Nanobody variants against a plasmid stabilisation system protein

The target is the plasmid stabilisation system protein from Methanomicrobiales.

Target sequence: MRYTLIYSKRAQRKLKRLPEEAAARIVRALELLAEEEYPHLQVKRLTNLPLFSLRVGTHRVILAFEHRQLVIMAVALDHRKNAYDNL

Starting nanobody, numbered sequentially along the chain: EVQLVESGGGLVQAGGSLRLFCAASGFPVFLSVVAWLRQAPGKRREWVALIALLNRTEYAKSVKDRFTISRDNAKNTVSLQMNSLKPEDTAIYFCAKLRSEKNLEPESWGQGTQVTVSS

Predicted structure:
């Protein structure tokens, strides 16, 4: 309830190209983040940039906090290894 | 800079049809929960229909099977097809962006469009 979600045109174009279920999962995660009391504790700050990163499934969302707005800058595949492969 | 602009209202005879349009800017409708609300003179604002992620739709009991909500992702618009209109449907109709699928609180809405159904 603290932040309004704003999607950059780049983020909108990427989300439109994803399978609908993947895009919905990302949006739902962002909606939850925007309602957090302390949303900055749920994201990772990028080194030397005023930007943050949130992991959602196989994707990473690049975002910024701008005066009551949660600005979604980009969405990209997250190339991290699958943790379950190492059990 | 979220904006919603309603259009398509007017005067129609009972039993007639009308199609409302909601032009949205500043957010993508296909990633959002968008609803039609209405307010008749002297009455509380009430929800009418909503469209959510993955094209999930919901309707108020009073309009179910008569009204159809849909969206056009290319034009970033949401529409409300209203059939079999009754005098009770007379109201100002508002298009609203809701906060989320789990929080249906209106976050933004437009100026509204008047629908008048004469007997």
């Amino acid at each position: 309830m603290r932040y309004t979600l704003i999607y950059s045109k780049r983020a909108q174009r990427k989300l439109k190209r994803l399978p609908e279920e993947a895009a919905a999962r990302i949006v739902r995660a962002l909606e939850l983040l925007a309602e957090e009391e302390y949303p900055h504790l749920q994201v990772k700050r990028l080194t030397n940039l005023p930007l943050f990163s949130l992991r959602v499934g196989t994707h990473r969302v690049i975002l910024a906090f701008e005066h009551r707005q949660l600005v979604i800058m980009a969405v990209a595949l997250d190339h991290r290894k699958n943790a379950y492969d190492n059990l | 800079e979220v904006q919603l602009v309603e259009s398509g209202g007017g005067l129609v005879q009972a039993g007639g049809s009308l199609r409302l349009f909601c032009a949205a800017s500043g957010f993508p409708v296909f990633l959002s929960v968008v609803a039609w609300l209405r307010q008749a003179p002297g009455k509380r604002r009430e929800w009418v229909a909503l469209i959510a992620l993955l094209n999930r739709t919901e309707y108020a009991k009073s309009v179910k099977d008569r009204f159809t909500i849909s969206r056009d992702n290319a034009k970033n618009t949401v529409s409300l097809q209203m059939n079999s209109l009754k005098p009770e449907d007379t109201a100002i109709y508002f298009c609203a962006k809701l906060r989320s699928e789990k929080n249906l609180e209106p976050e933004s809405w437009g100026q509204g469009t008047q629908v008048t159904v004469s007997s």

All structures here, and all verdicts on whether binding rises, falls or holds steady, are computed rather than measured.

Does the nanobody's E101R variant hold on to the target more tightly? Seemingly not; its predicted grip loosens greatly. In CDR3, E101 forms a salt bridge with target R28, and with arginine in its place the nanobody cannot be placed reliably. Setting a positive charge opposite another is the likely cause. The starting design remains the baseline.

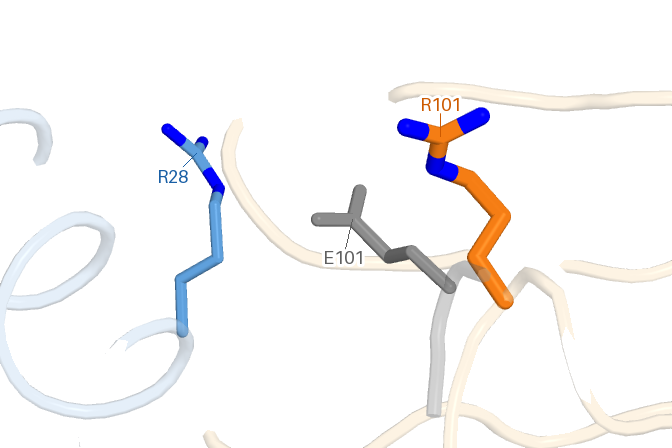
E101R beside target R28, with the old side chain gray, the new one orange and target residues blue. Dashes in these pictures mark polar contacts in a single prediction; the discussion ignores those that don't recur across predictions.

Could you say whether L54E is a favourable change for binding? It is predicted to be neutral. In CDR2, L54 rests against target E20 and A24. Glutamate keeps both contacts and adds a backbone hydrogen bond to target E20 and a salt bridge with target R28. The cost of drawing a charge out of water may offset these gains here. The baseline stays.

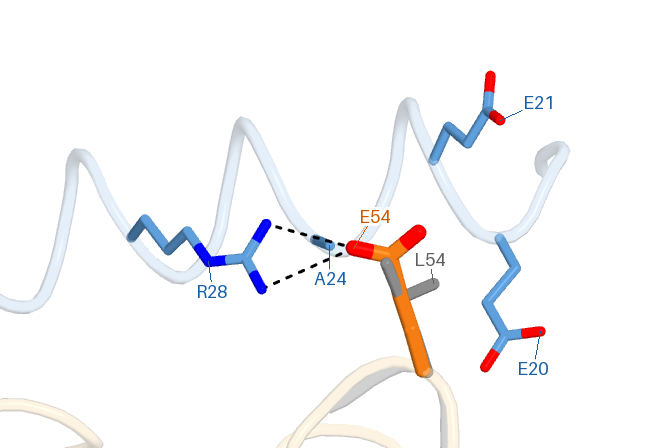
L54E with target E20, E21, A24 and R28.

Is L54E/K102I affinity-enhancing, affinity-reducing or neutral? Affinity-enhancing, by prediction. Binder E54 again pairs with target R28. In CDR3, K102 has no lasting partner, whereas I102 lies against target L32 and E35. Since L54E alone is neutral, the added nonpolar packing probably makes the difference, by itself or together with E54. Both replacements enter the baseline.

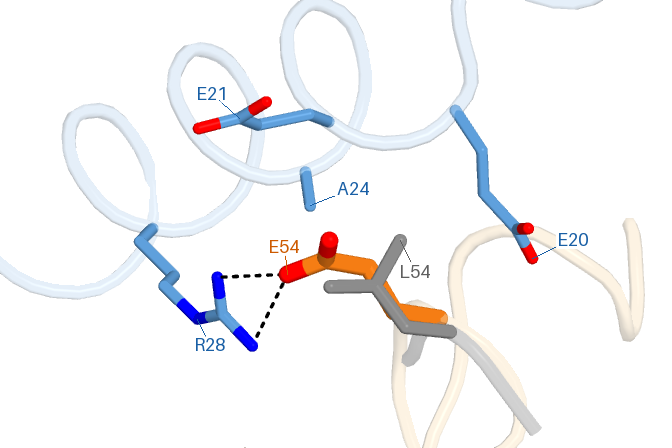
L54E amid target residues E20, E21, A24 and R28.

Does L53V tighten the nanobody's hold? Seemingly not; the computed hold is far weaker. In CDR2, L53 touches A24, V27 and R28 on a target helix, and the valine variant yields no trustworthy complex. The shorter side chain may pack too loosely in this particular background, but there are no new contacts to confirm that. The baseline keeps leucine.

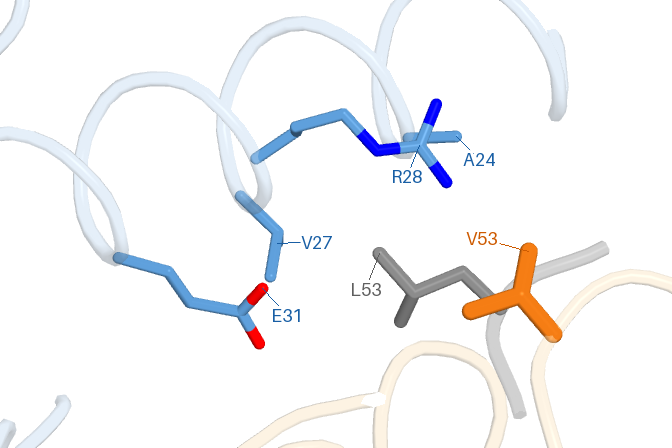
L53V with target A24, V27, R28 and E31.

Would N55R be a favourable change for binding? Yes, it is predicted to be favourable. N55 in CDR2 only grazes target E20, while the longer, positively charged arginine forms a salt bridge with it. That pairing plausibly explains the gain, and R55 joins the baseline.

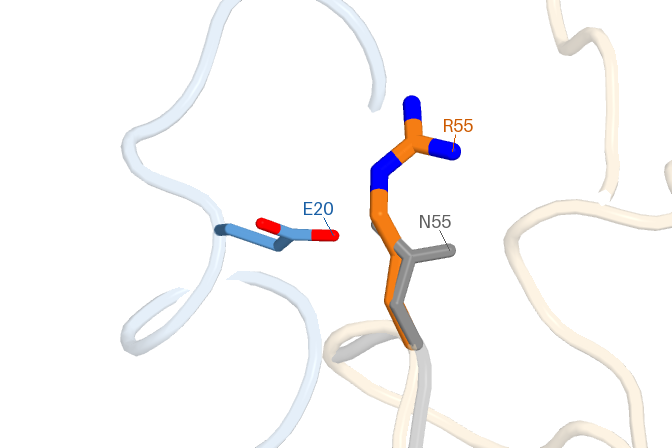
N55R with target E20.

How should E54S/E101R be classed for affinity? As strongly affinity-reducing, in the computation. Binder E54 and E101 both form salt bridges with target R28. This variant removes both acids, adds a positive charge and has no dependable binding arrangement. E101R is already damaging alone in the starting design, so the share of E54S is unknown. Neither is kept.

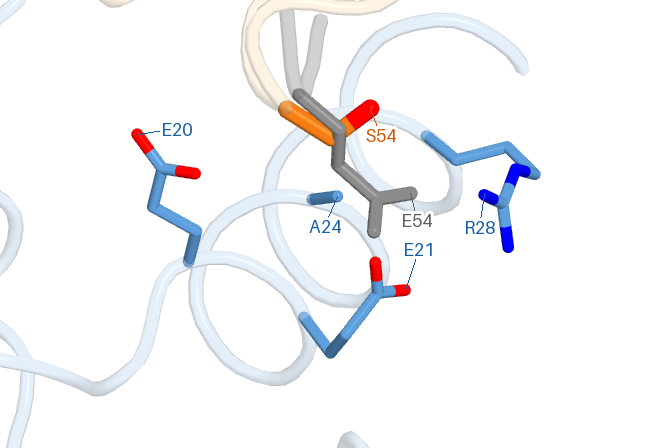
E54S with target E20, E21, A24 and R28.

Does R99Y/E101Q grip the target more firmly? Seemingly not; its modelled grip loosens. R99 in CDR3 forms hydrogen bonds to the backbone of target Y3 and A34 and a salt bridge with target E35, whereas tyrosine keeps only the packing against target R2. Binder Q101 touches and hydrogen-bonds to target E31, but the bridge to target R28 is gone.

Elsewhere, binder L53 leaves target R28, and binder R71 and E105 lose salt bridges with target E20 and R2, respectively. The lost charge pairs probably outweigh the new bonds, though neither replacement can be blamed separately. The baseline stands.

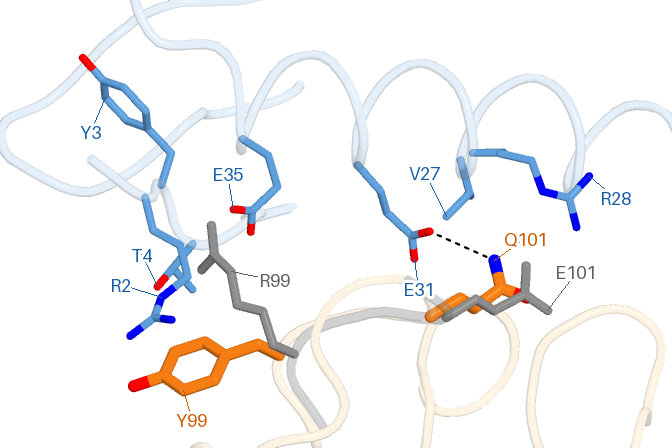
R99Y/E101Q with target R2, Y3, R28, E31 and E35.

Is R99S favourable for binding? No, it is predicted to be highly unfavourable. Serine merely brushes target R2 and loses the bonds to target Y3, A34 and E35. Binder I102 gains contact with target E31, while binder P28 parts from target Y7. Arginine's reach and charge appear to be worth much more than any relief from sitting near the target's positive R2. The baseline retains R99.

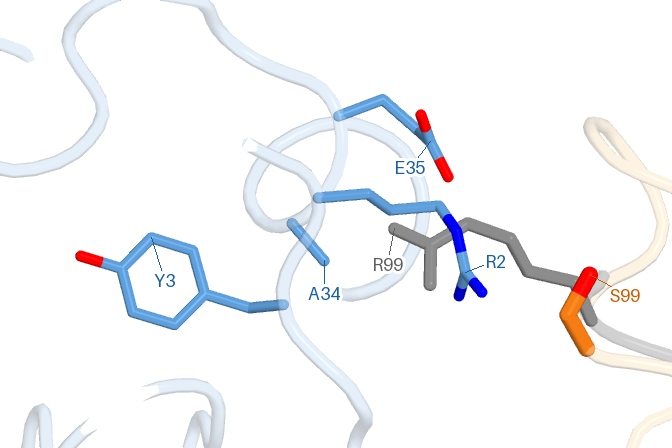
R99S with target R2, Y3, A34 and E35.

Does E54L enhance affinity, reduce it or leave it alone? It reduces the predicted affinity. Leucine still lies against target E20, E21 and A24 and avoids glutamate's like-charge encounter with E21, but it gives up the salt bridge with target R28. Binder P28 also loses target Y7. The bridge seems worthwhile here, yet the two residues are about equal in the starting design, so its value probably depends on the surrounding sequence. E54 stays.

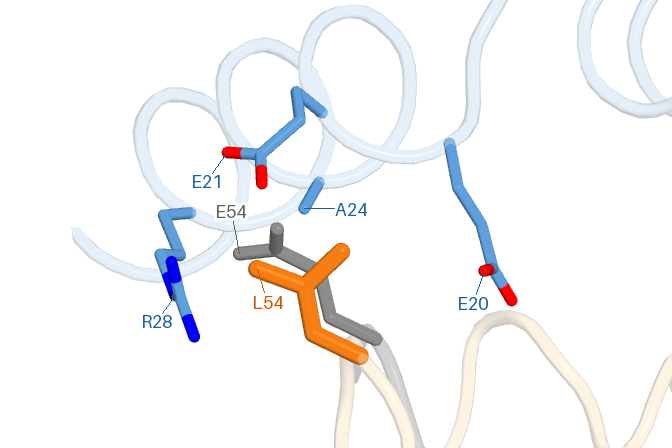
E54L with target E20, E21, A24 and R28.

Does L31F/R99W cling more tightly? Seemingly not; its predicted hold weakens sharply. L31 in CDR1 nestles against target Y7, L15 and V27, and binder R99 bonds to target Y3, A34 and E35. With both aromatic residues present, no reliable complex emerges. Phenylalanine may crowd the nonpolar patch and tryptophan cannot form the salt bridge, but their effects are not separated. The baseline is unchanged.

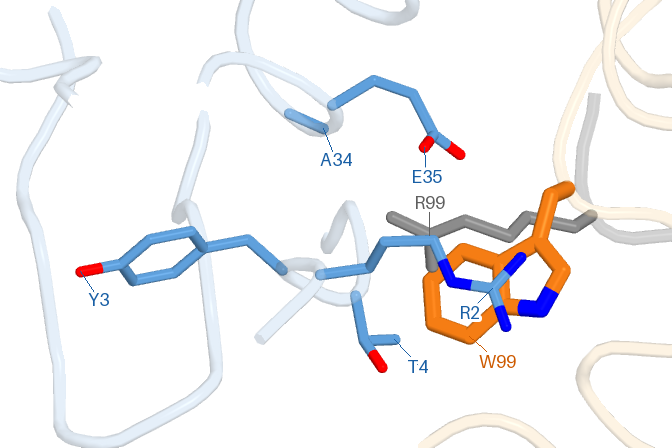
R99W with target R2, Y3, T4, A34 and E35.

Could you say whether F30W/L31M favours binding? No, it is computed to be unfavourable. In CDR1, W30 keeps the contacts of F30 with target L15 and K16 and adds target A23. Binder M31 keeps target Y7 and V27 but loses L15. Binder P28 and E54 also separate from target Y7 and E21, respectively, and binder R55 loses its bridge to target E20. Together the replacements may shift how the nanobody sits, and both are dropped.

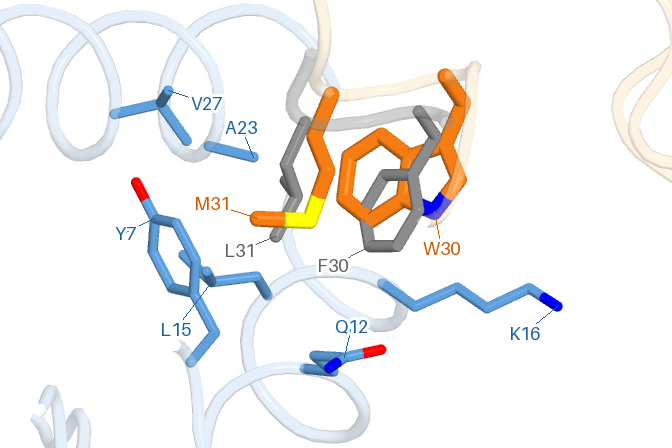
F30W/L31M with target Y7, L15, K16, A23 and V27.

Is L53V/L104R best classed as enhancing, reducing or preserving affinity? Enhancing, according to the prediction. Binder V53 keeps target A24 and V27 but no longer reaches R28, and binder position 104 has no persistent target contact as either residue. Nearby in CDR3, N103 gains a hydrogen bond to target E35, E101 is no longer close to the like charge of target E31, and I102 leaves target L32.

A rearranged CDR3 may be responsible. The contacts do not explain why valine is tolerated now, although R55 and R104 are both new since L53V alone. Both replacements pass into the baseline.

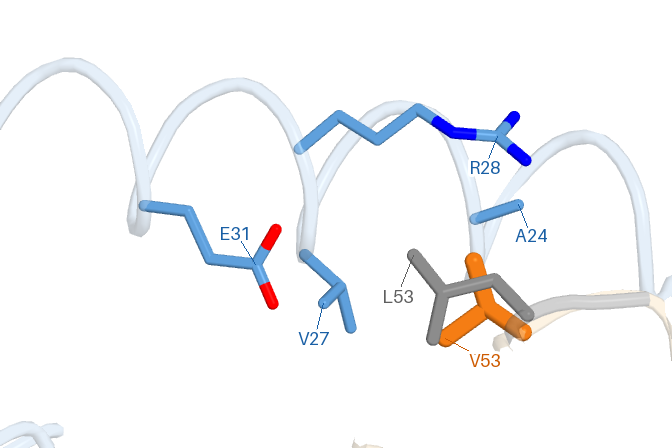
L53V amid target residues A24, V27, R28 and E31.

Does V53L/E54L hold the target more tightly? Seemingly not; its expected grip slackens. Binder L53 regains contact with target R28, but binder L54 loses the salt bridge to that residue and the contact with target E21. The bond from binder N103 to target E35 also disappears. The result agrees with the earlier cost of E54L, though V53L may contribute. The baseline keeps V53 and E54.

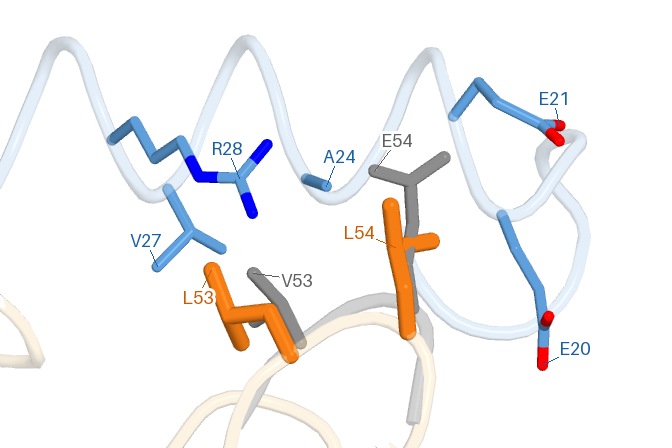
V53L/E54L with target E20, E21, A24, V27 and R28.

Would F30L/N103R be a favourable change? No, it is predicted to harm binding greatly. Binder F30 covers target L15 and K16, and binder N103 hydrogen-bonds to target E35. The variant's position on the target is too uncertain to show what replaces these contacts. Losing the aromatic surface, adding a bulky arginine or both could be responsible. Neither is carried forward.

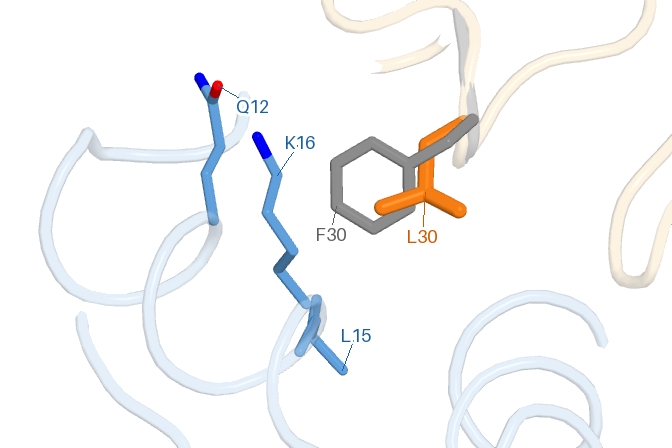
F30L, overlaid on the earlier design's pose, with target Q12, L15 and K16.

Which way does P28L/S100R move affinity, if at all? Far downward, in the prediction. P28 in CDR1 sits against target Y7 and Q12, and S100 in CDR3 against target E31. The variant finds no convincing fit. Proline may shape its loop, and arginine may be too large despite the nearby acid, but the pair leaves the cause open. The baseline holds.

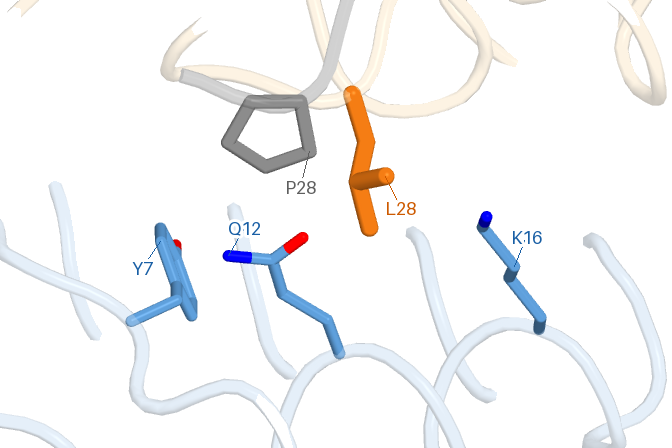
P28L with target Y7, Q12 and K16.

Does R56D/R99E give a firmer grip? Seemingly not; the computed grip is much looser. Binder R56 lies near target R28 and binder R99 near target R2, so acids could in principle ease repulsion, yet the complex cannot be modelled with confidence. Glutamate's side chain cannot donate the hydrogen bonds to target Y3 and A34 and would face target E35. That fits the other losses at binder position 99, while the effect of R56D remains unknown. Neither is adopted.

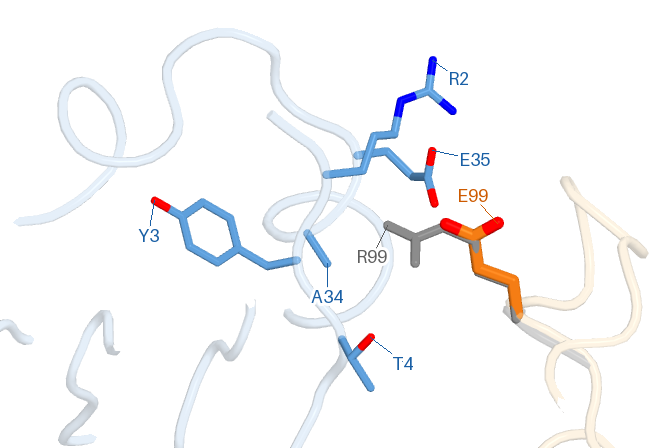
R99E, overlaid on the earlier design's pose, with target R2, Y3, T4, A34 and E35.

The best design overall is L53V/L54E/N55R/K102I/L104R, which has a confidently modelled interface and is predicted to bind far better than the start.

Its sequence: EVQLVESGGGLVQAGGSLRLFCAASGFPVFLSVVAWLRQAPGKRREWVALIAVERRTEYAKSVKDRFTISRDNAKNTVSLQMNSLKPEDTAIYFCAKLRSEINREPESWGQGTQVTVSS

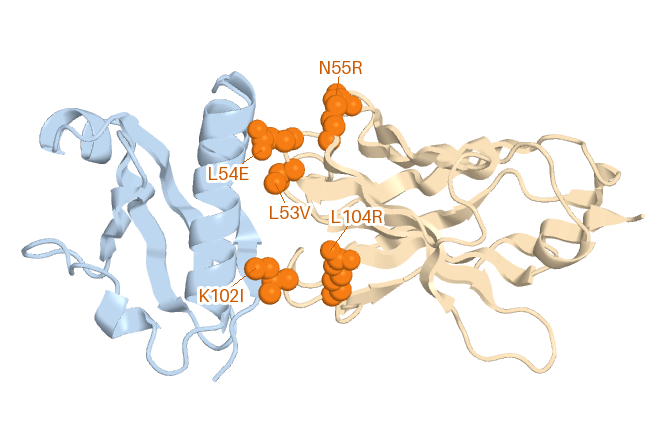
The final complex, with the target pale blue, the binder pale orange and side chains that differ from the start as orange spheres.

The predictions favour a binder that combines close nonpolar packing with matched charges. Binder P28, F30 and L31 cover target Y7, Q12, L15, K16 and V27, and an aliphatic residue at 53 meets target A24 and V27, with valine's suitability depending on the background. Arginine is preferred at 99, where it reaches target E35 and the backbone of target Y3 and A34. Acids at 54 and 101 pair with target R28, arginine at 55 pairs with target E20, and binder S100 and N103 meet target E31 and E35. Binder I102 and R104 each arrive in a favourable pair, though neither has a steady contact in the final complex.

The predictions argue against replacing binder R99, placing a positive charge at 101 or returning 54 to leucine in the improved designs. Every variant that alters CDR1 also fares worse, though each carries two replacements. A replacement that looks neutral or harmful alone can still belong to a favourable combination.